A phenylalanine in a surface loop, flanked by valine and leucine, lay at the heart of this site on the target, a NUMOD4 domain-containing protein from Chryseobacterium. A 66-residue minibinder met it with two helices. All structures were computed, and the effect of each substitution was inferred from prediction rather than measured.

Target sequence: MYQPTIKDTLSTNIESFPGEIWSDIPGYKDRYMISNYSRVKSIIYERSGKVNIIKKSYSSGKYKVTLICKRGKRKNPLCGRLCATVFLRPPEENEVVRYLDGNCRFDVVSNLRWTSKKDSTKEAFANRRFPANHGTGDLNGMAKLSPSKVLEIRKSFGEGIKQKDLASQYGVAQVSIQKIVSGKTWKNIN

Starting binder, the initial baseline: SLEEQLKILEEMIQMVLKMRPRFSKFARENGGLKDSEIKEIQEDLELIYETLMMMAKEVEEEMEKQ

Predicted complex (target, then binder):
């Protein structure tokens, strides 16, 4: 599998990298798109054949881009936060981006997660101990997640079954179990 | 094979990455769903993505042991 690099995320070459996917940025329809590499391209003059990658700026240890709305107002969002918003989900109140390798310059979506400032260190550390389960990490585990399975997982956790054992039983990552039991995901199923 | 498993996982990851922004755009523009339903789907897509990414990482680690 192609492994993106920081150099790739900084490239202004209009050609897409392997696996790079582009999407509109909310509030900037017909002006800017962002990729899962956190690269931003201007499409303001696309009908004139002009499409270019906006150069990231580096500030306070993180990369930003300048976006200009139709009224001329300037915003300088963090590239990683923008990418996570688009390709993962919108942030909850007080969420920040966690960079999984600890390097805030590496803002590809695969290195990004949402976390609260208070909870990020403990939950992320606990989830880093995901057990090797093992030839059981295949696609069949995903097919088993459903509203009824989520309720079973929550019930079993309340009965004292460890998250590690639930991950093995349902064929999913331990991080997925943690989010189910903490109510971070599947919130509308009780 | 592990290589075939990884390829399938990578394809599914790309599908999920495309789905999230497209769903968000559709929901924003068409208004056919409640805000709670939109949030639930967005969180489900995140869970699926995270699970597929972890599965792909496990397969890659197993391939490196060969």
């Amino acid at each position: 599998m192609y492994q993106p690099t920081i150099k790739d995320t900084l490239s202004t070459n209009i050609e897409s990298f392997p696996g790079e996917i582009w999407s509109d940025i909310p509030g900037y329809k017909d002006r800017y798109m962002i990729s899962n590499y956190s690269r931003v391209k201007s499409i303001i003059y696309e009908r004139s054949g002009k499409v270019n990658i906006i150069k990231k700026s580096y500030s306070s240890g993180k990369y930003k881009v300048t976006l200009i709305c139709k009224r001329g107002k300037r915003k300088n969002p963090l590239c990683g936060r923008l990418c996570a918003t688009v390709f993962l989900r919108p942030p909850e109140e007080n969420e920040v981006v966690r960079y999984l390798d600890g390097n805030c310059r590496f803002d590809v979506v695969s290195n990004l997660r949402w976390t609260s400032k208070k909870d990020s260190t403990k939950e992320a550390f606990a989830n880093r101990r995901f057990p090797a389960n093992h030839g059981t990490g295949d696609l069949n585990g995903m097919a088993k997640l459903s509203p009824s399975k989520v309720l079973e997982i929550r019930k079993s956790f309340g009965e004292g079954i460890k998250q590690k054992d639930l991950a093995s039983q349902y064929g999913v990552a331990q991080v997925s179990i943690q989010k189910i039991v903490s109510g971070k995901t599947w919130k509308n199923i009780n | 094979s592990l290589e075939e498993q990884l390829k399938i996982l990578e394809e599914m990851i790309q599908m999920v990455l495309k789905m999230r922004p497209r769903f968000s755009k559709f929901a924003r523009e068409n208004g056919g769903l409640k805000d709670s339903e939109i949030k639930e789907i967005q969180e489900d897509l995140e869970l699926i993505y995270e699970t597929l990414m972890m599965m792909a990482k496990e397969v890659e680690e197993e391939m490196e042991k060969q």

The first mutant was I8Y, at a helix 1 isoleucine with no stable target contact. From what the model said, I8Y likely had no effect on binding, and it was set aside. The binder shifted, but the larger aromatic side chain found no lasting partner either.

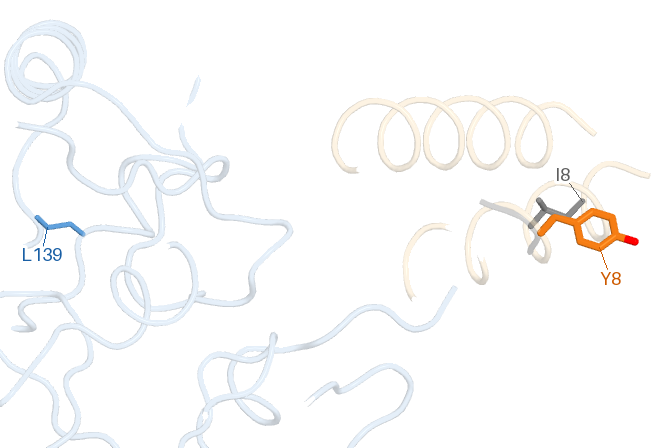
I8Y is shown with target L139, the old side chain in gray, the new in orange and the target in blue. These views use one predicted model apiece and draw its polar contacts as dashes; the text goes by what most predictions agree on, which may be fewer bonds.

K25R replaced a helix 1 lysine that grazed target D24. The prediction put this binder on par with the baseline, so lysine stayed. The arginine formed a salt bridge with D24, but such pairs often gain little when water competes for both charges.

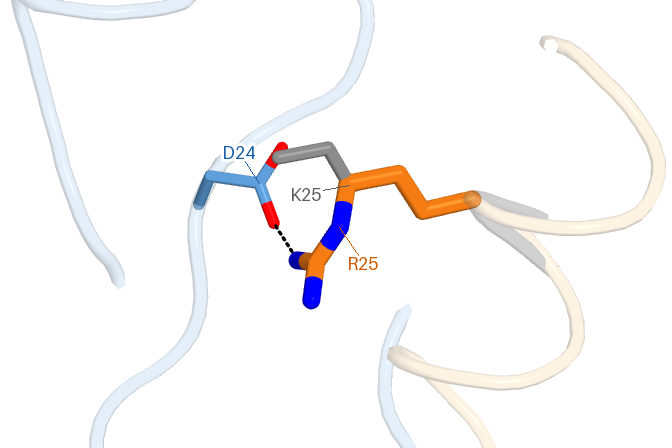
K25R is shown with target D24, the old binder overlaid on the new pose.

E43R/E60R reversed two charges on helix 2, where E43 had sat near the like-charged target E92 and E60 had hydrogen-bonded to target Q3. The result was a tighter predicted binder, which became the baseline. R43 formed a salt bridge with E92, which binder K39 gave up, and lay against target R89 despite their shared charge. R60 only brushed target M1 and Q3. Turning repulsion into attraction at E92 was a plausible cause, though this mutant could not separate the two substitutions.

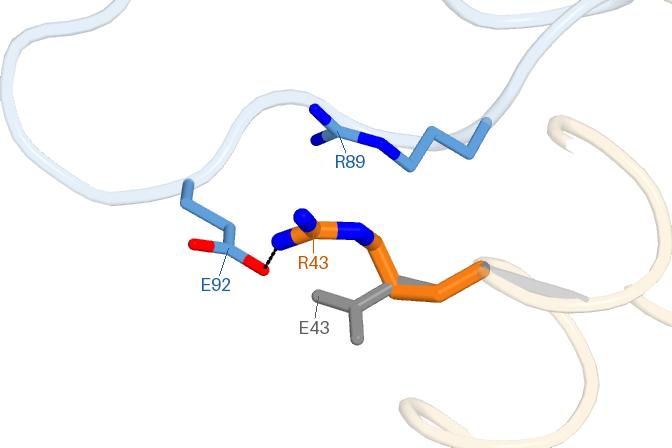
E43R is shown with target R89 and E92, the old binder overlaid on the new pose.

R43M exchanged that arginine, in contact with target R89 and E92, for a neutral side chain. Once it was made, the binder was expected to grip more loosely, and R43 was retained. Methionine scarcely reached E92, and binder Q42 left target P90. Although binder K39 recovered its bridge to E92, the result suggested that a positive charge at position 43 was useful in itself.

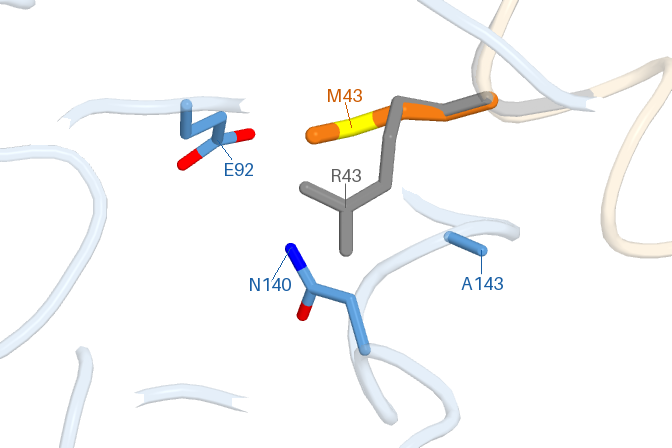
R43M is shown with target E92, N140 and A143, the old binder overlaid on the new pose.

M54Y altered a helix 2 methionine with no regular partner on the target. In the model this variant looked like a worse binder, and it was dropped. Tyrosine reached target S146 and P147, while the binder moved and its R28 and Q42 lost target P26 and P90, respectively. The bulky ring may have levered the helices out of place.

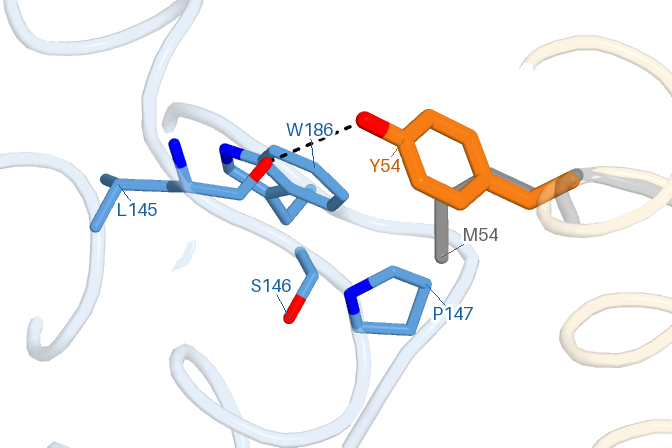
M54Y is shown with target L145, S146, P147 and W186, the old binder overlaid on the new pose.

M53E put an acid where a helix 2 methionine had rested against target S110. By the model's account it likely enhanced binding, and it joined the baseline. Glutamate kept the S110 contact, while in the adjusted pose binder Y49 hydrogen-bonded to the S110 backbone and binder R60 settled against target Q3. The benefit may have come from this reseating, or from placing a negative charge near target R113.

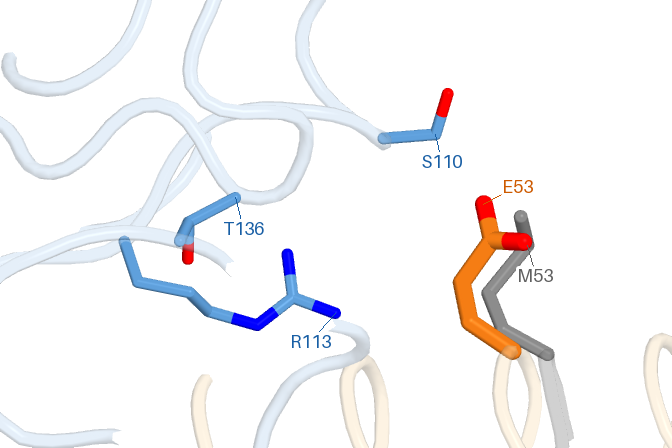
M53E is shown with target S110, R113 and T136.

R43P/E50T changed two helix 2 residues: R43 had contacted target R89 and E92, and E50 had formed salt bridges with target R113 and R128. The computed verdict was a far poorer binder, and neither substitution was kept. Both new side chains lacked stable target contacts, and on helix 1, L17 lost target V109 and R20 lost its hydrogen bond to the target T85 backbone. Proline can break a helix and both changes removed charge pairs, so either could have been responsible.

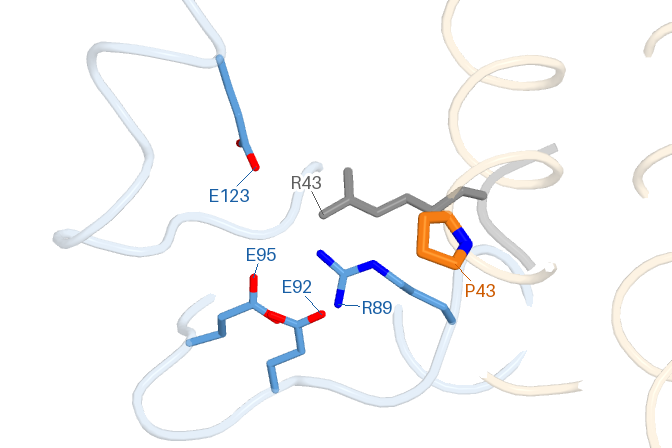
R43P is shown with target R89, E92, E95 and E123.

K25N/M54L replaced the lysine that skimmed target D24 and the methionine that had no consistent contact. The resulting binder was predicted to be about as tight as the baseline, which stood. Neither new residue engaged the target, though binder L6 came to touch target M1. Leucine, less bulky than tyrosine, was apparently easier to accommodate at position 54.

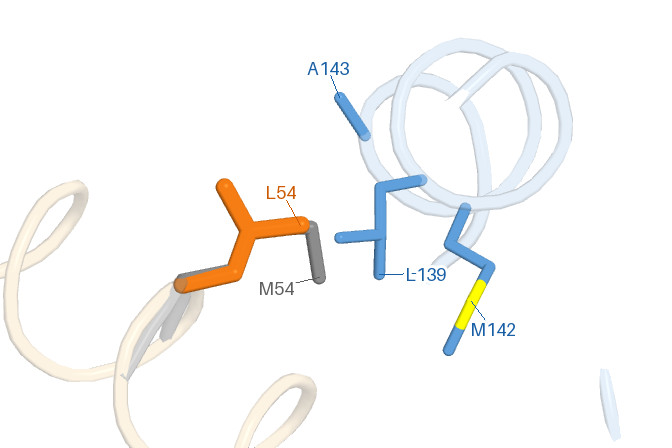
M54L is shown with target L139, M142 and A143, the old binder overlaid on the new pose.

E53T shortened and neutralized the side chain lying against target S110. With this change the modelled grip loosened, so E53 remained. Threonine traded the S110 contact for a hydrogen bond to target R113. Glutamate may have outdone both threonine and methionine because it alone combined reach with negative charge.

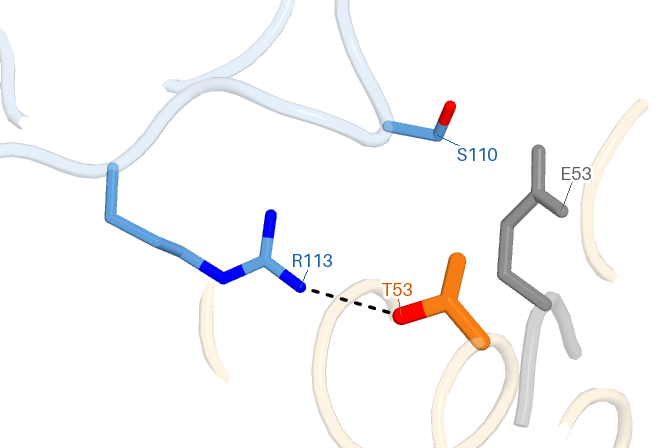
E53T is shown with target S110 and R113.

R20Q replaced a helix 1 arginine that lay across target V86, F87, L88 and R89 and hydrogen-bonded to the backbone of T85, V86 and L88. The variant looked like a better binder in the prediction and became the baseline. Glutamine kept only the packing against F87 and L88 and the L88 backbone bond, while binder L6 gained target M1. The lost contacts made the gain hard to explain, but a neutral amide may have been cheaper to bury beside this hydrophobic loop and its positive R89.

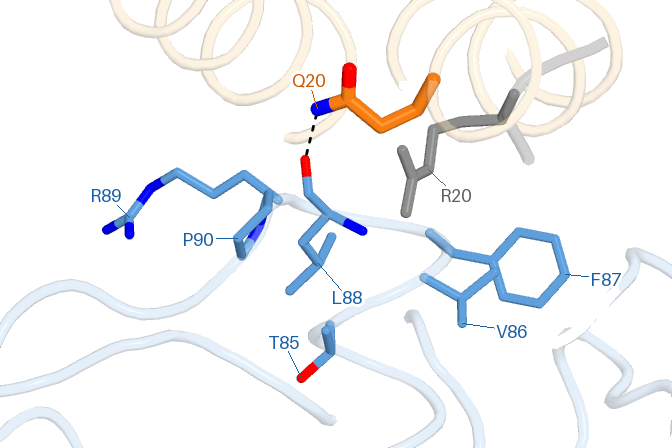
R20Q is shown with target residues T85 through P90.

K65A trimmed a lysine at the end of helix 2 that had no lasting hold on the target. The model indicated that binding was likely unaffected, and the substitution was not adopted. Alanine was equally unengaged, as expected for a position outside the interface.

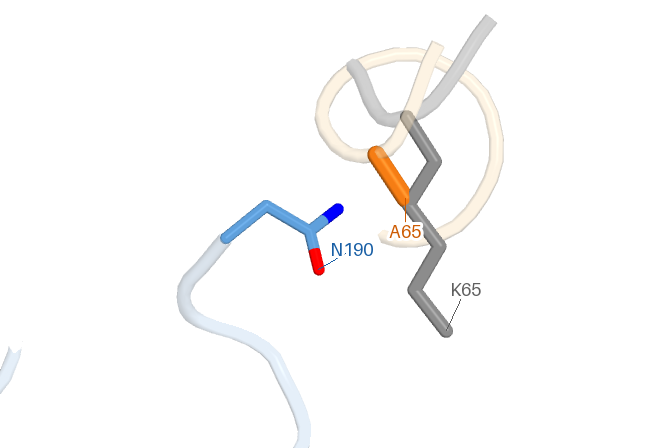
K65A is shown with target N190.

E50I put a branched hydrophobic residue in place of the glutamate that lay against target R113 and paired with its charge. This was predicted to be a far poorer binder, and E50 stayed. The mutant could not be placed reliably on the target, so its contacts were unknown. Loss of the R113 salt bridge was the likely cause, and could also have contributed to the R43P/E50T result.

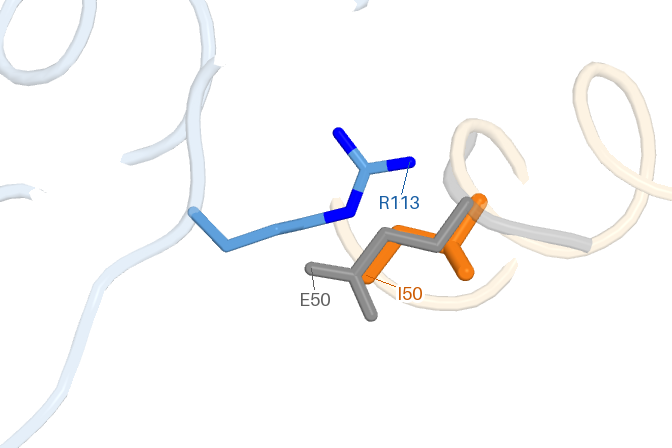
E50I is shown with target R113, the mutant overlaid on the earlier design's pose.

K18R swapped basic residues at a helix 1 position touching target I21. The resulting binder was computed to be about as tight as the baseline, and lysine was kept. Arginine also leaned on I21, suggesting that either aliphatic stem could serve. Binder K39 regained its salt bridge with target E92, to no evident benefit.

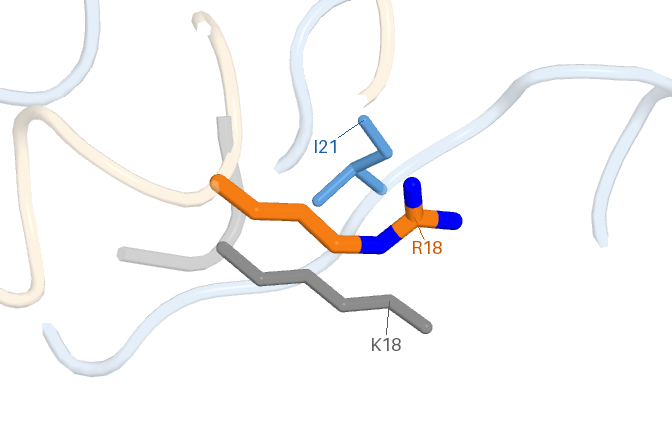
K18R is shown with target I21.

K25R was then made on the current baseline, where the lysine had no persistent target contact. Once substituted, the binder was expected to grip about as tightly as before, and the baseline held. Arginine again paired with target D24 but also approached the positive target K29, which may have offset the attraction.

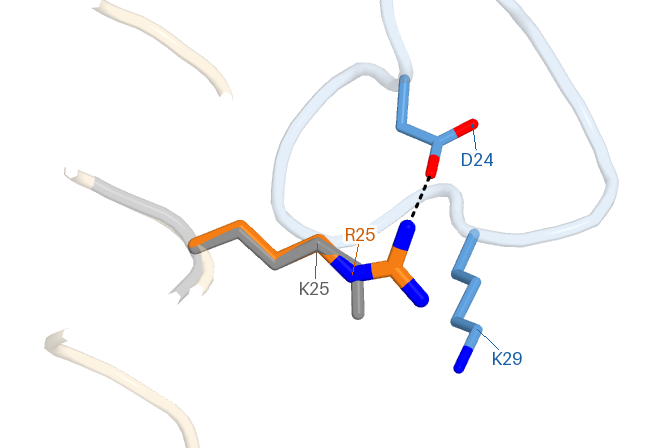
K25R is shown with target D24 and K29.

E61M replaced a glutamate late in helix 2 that did not steadily touch the target. The modelled variant looked like neither a better nor a worse binder and was not carried forward. Methionine found no stable contact either, which probably explained the indifference.

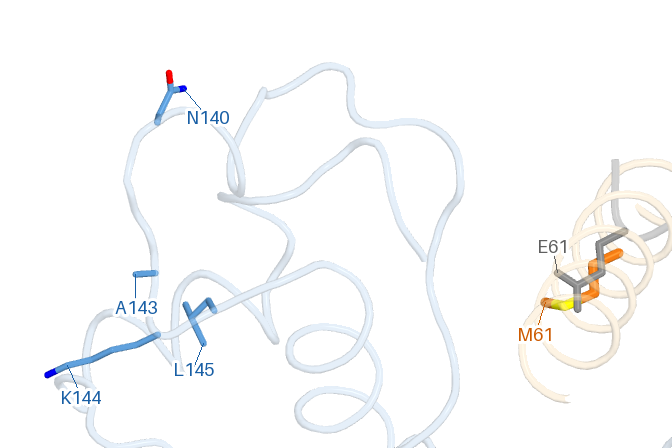
E61M is shown with target N140, A143, K144 and L145.

The best design overall carried R20Q/E43R/M53E/E60R. It had a confidently modelled interface and was predicted to bind far better than the starting binder.

Final binder: SLEEQLKILEEMIQMVLKMQPRFSKFARENGGLKDSEIKEIQRDLELIYETLEMMAKEVREEMEKQ

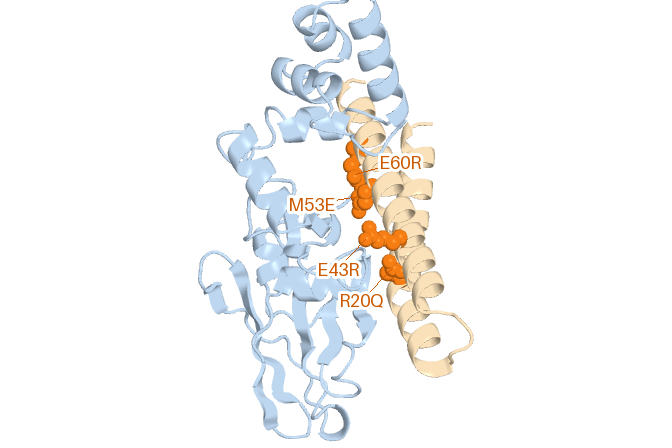
The final complex is shown with the target in pale blue, the binder in pale orange and side chains that differ from the start as orange spheres.

On helix 1, the predictions favored a largely uncharged surface against target I21, F87 and L88. Binder L17 and P21 covered F87, Q14 and the stem of K18 lay on I21, and at position 20 a neutral amide bonded to the L88 backbone was preferred to arginine. Q14, L17 and P21 were never varied, so their roles rested on modelled contacts alone.

On helix 2, the predictions favored complementary charges: above all glutamate at 50 for target R113, along with arginine at 43 for target E92 and glutamate at 53 beside target S110. Binder E46, paired with target R89, and binder Y49, against target L88 and S110, completed this face but went untested, and the effect of E60R was never isolated. The changes tried at binder positions 8, 18, 25, 61 and 65 made little difference. The predictions argued against neutralizing positions 43, 50 or 53, against a bulky aromatic at 54 and, less directly, against proline within the helix.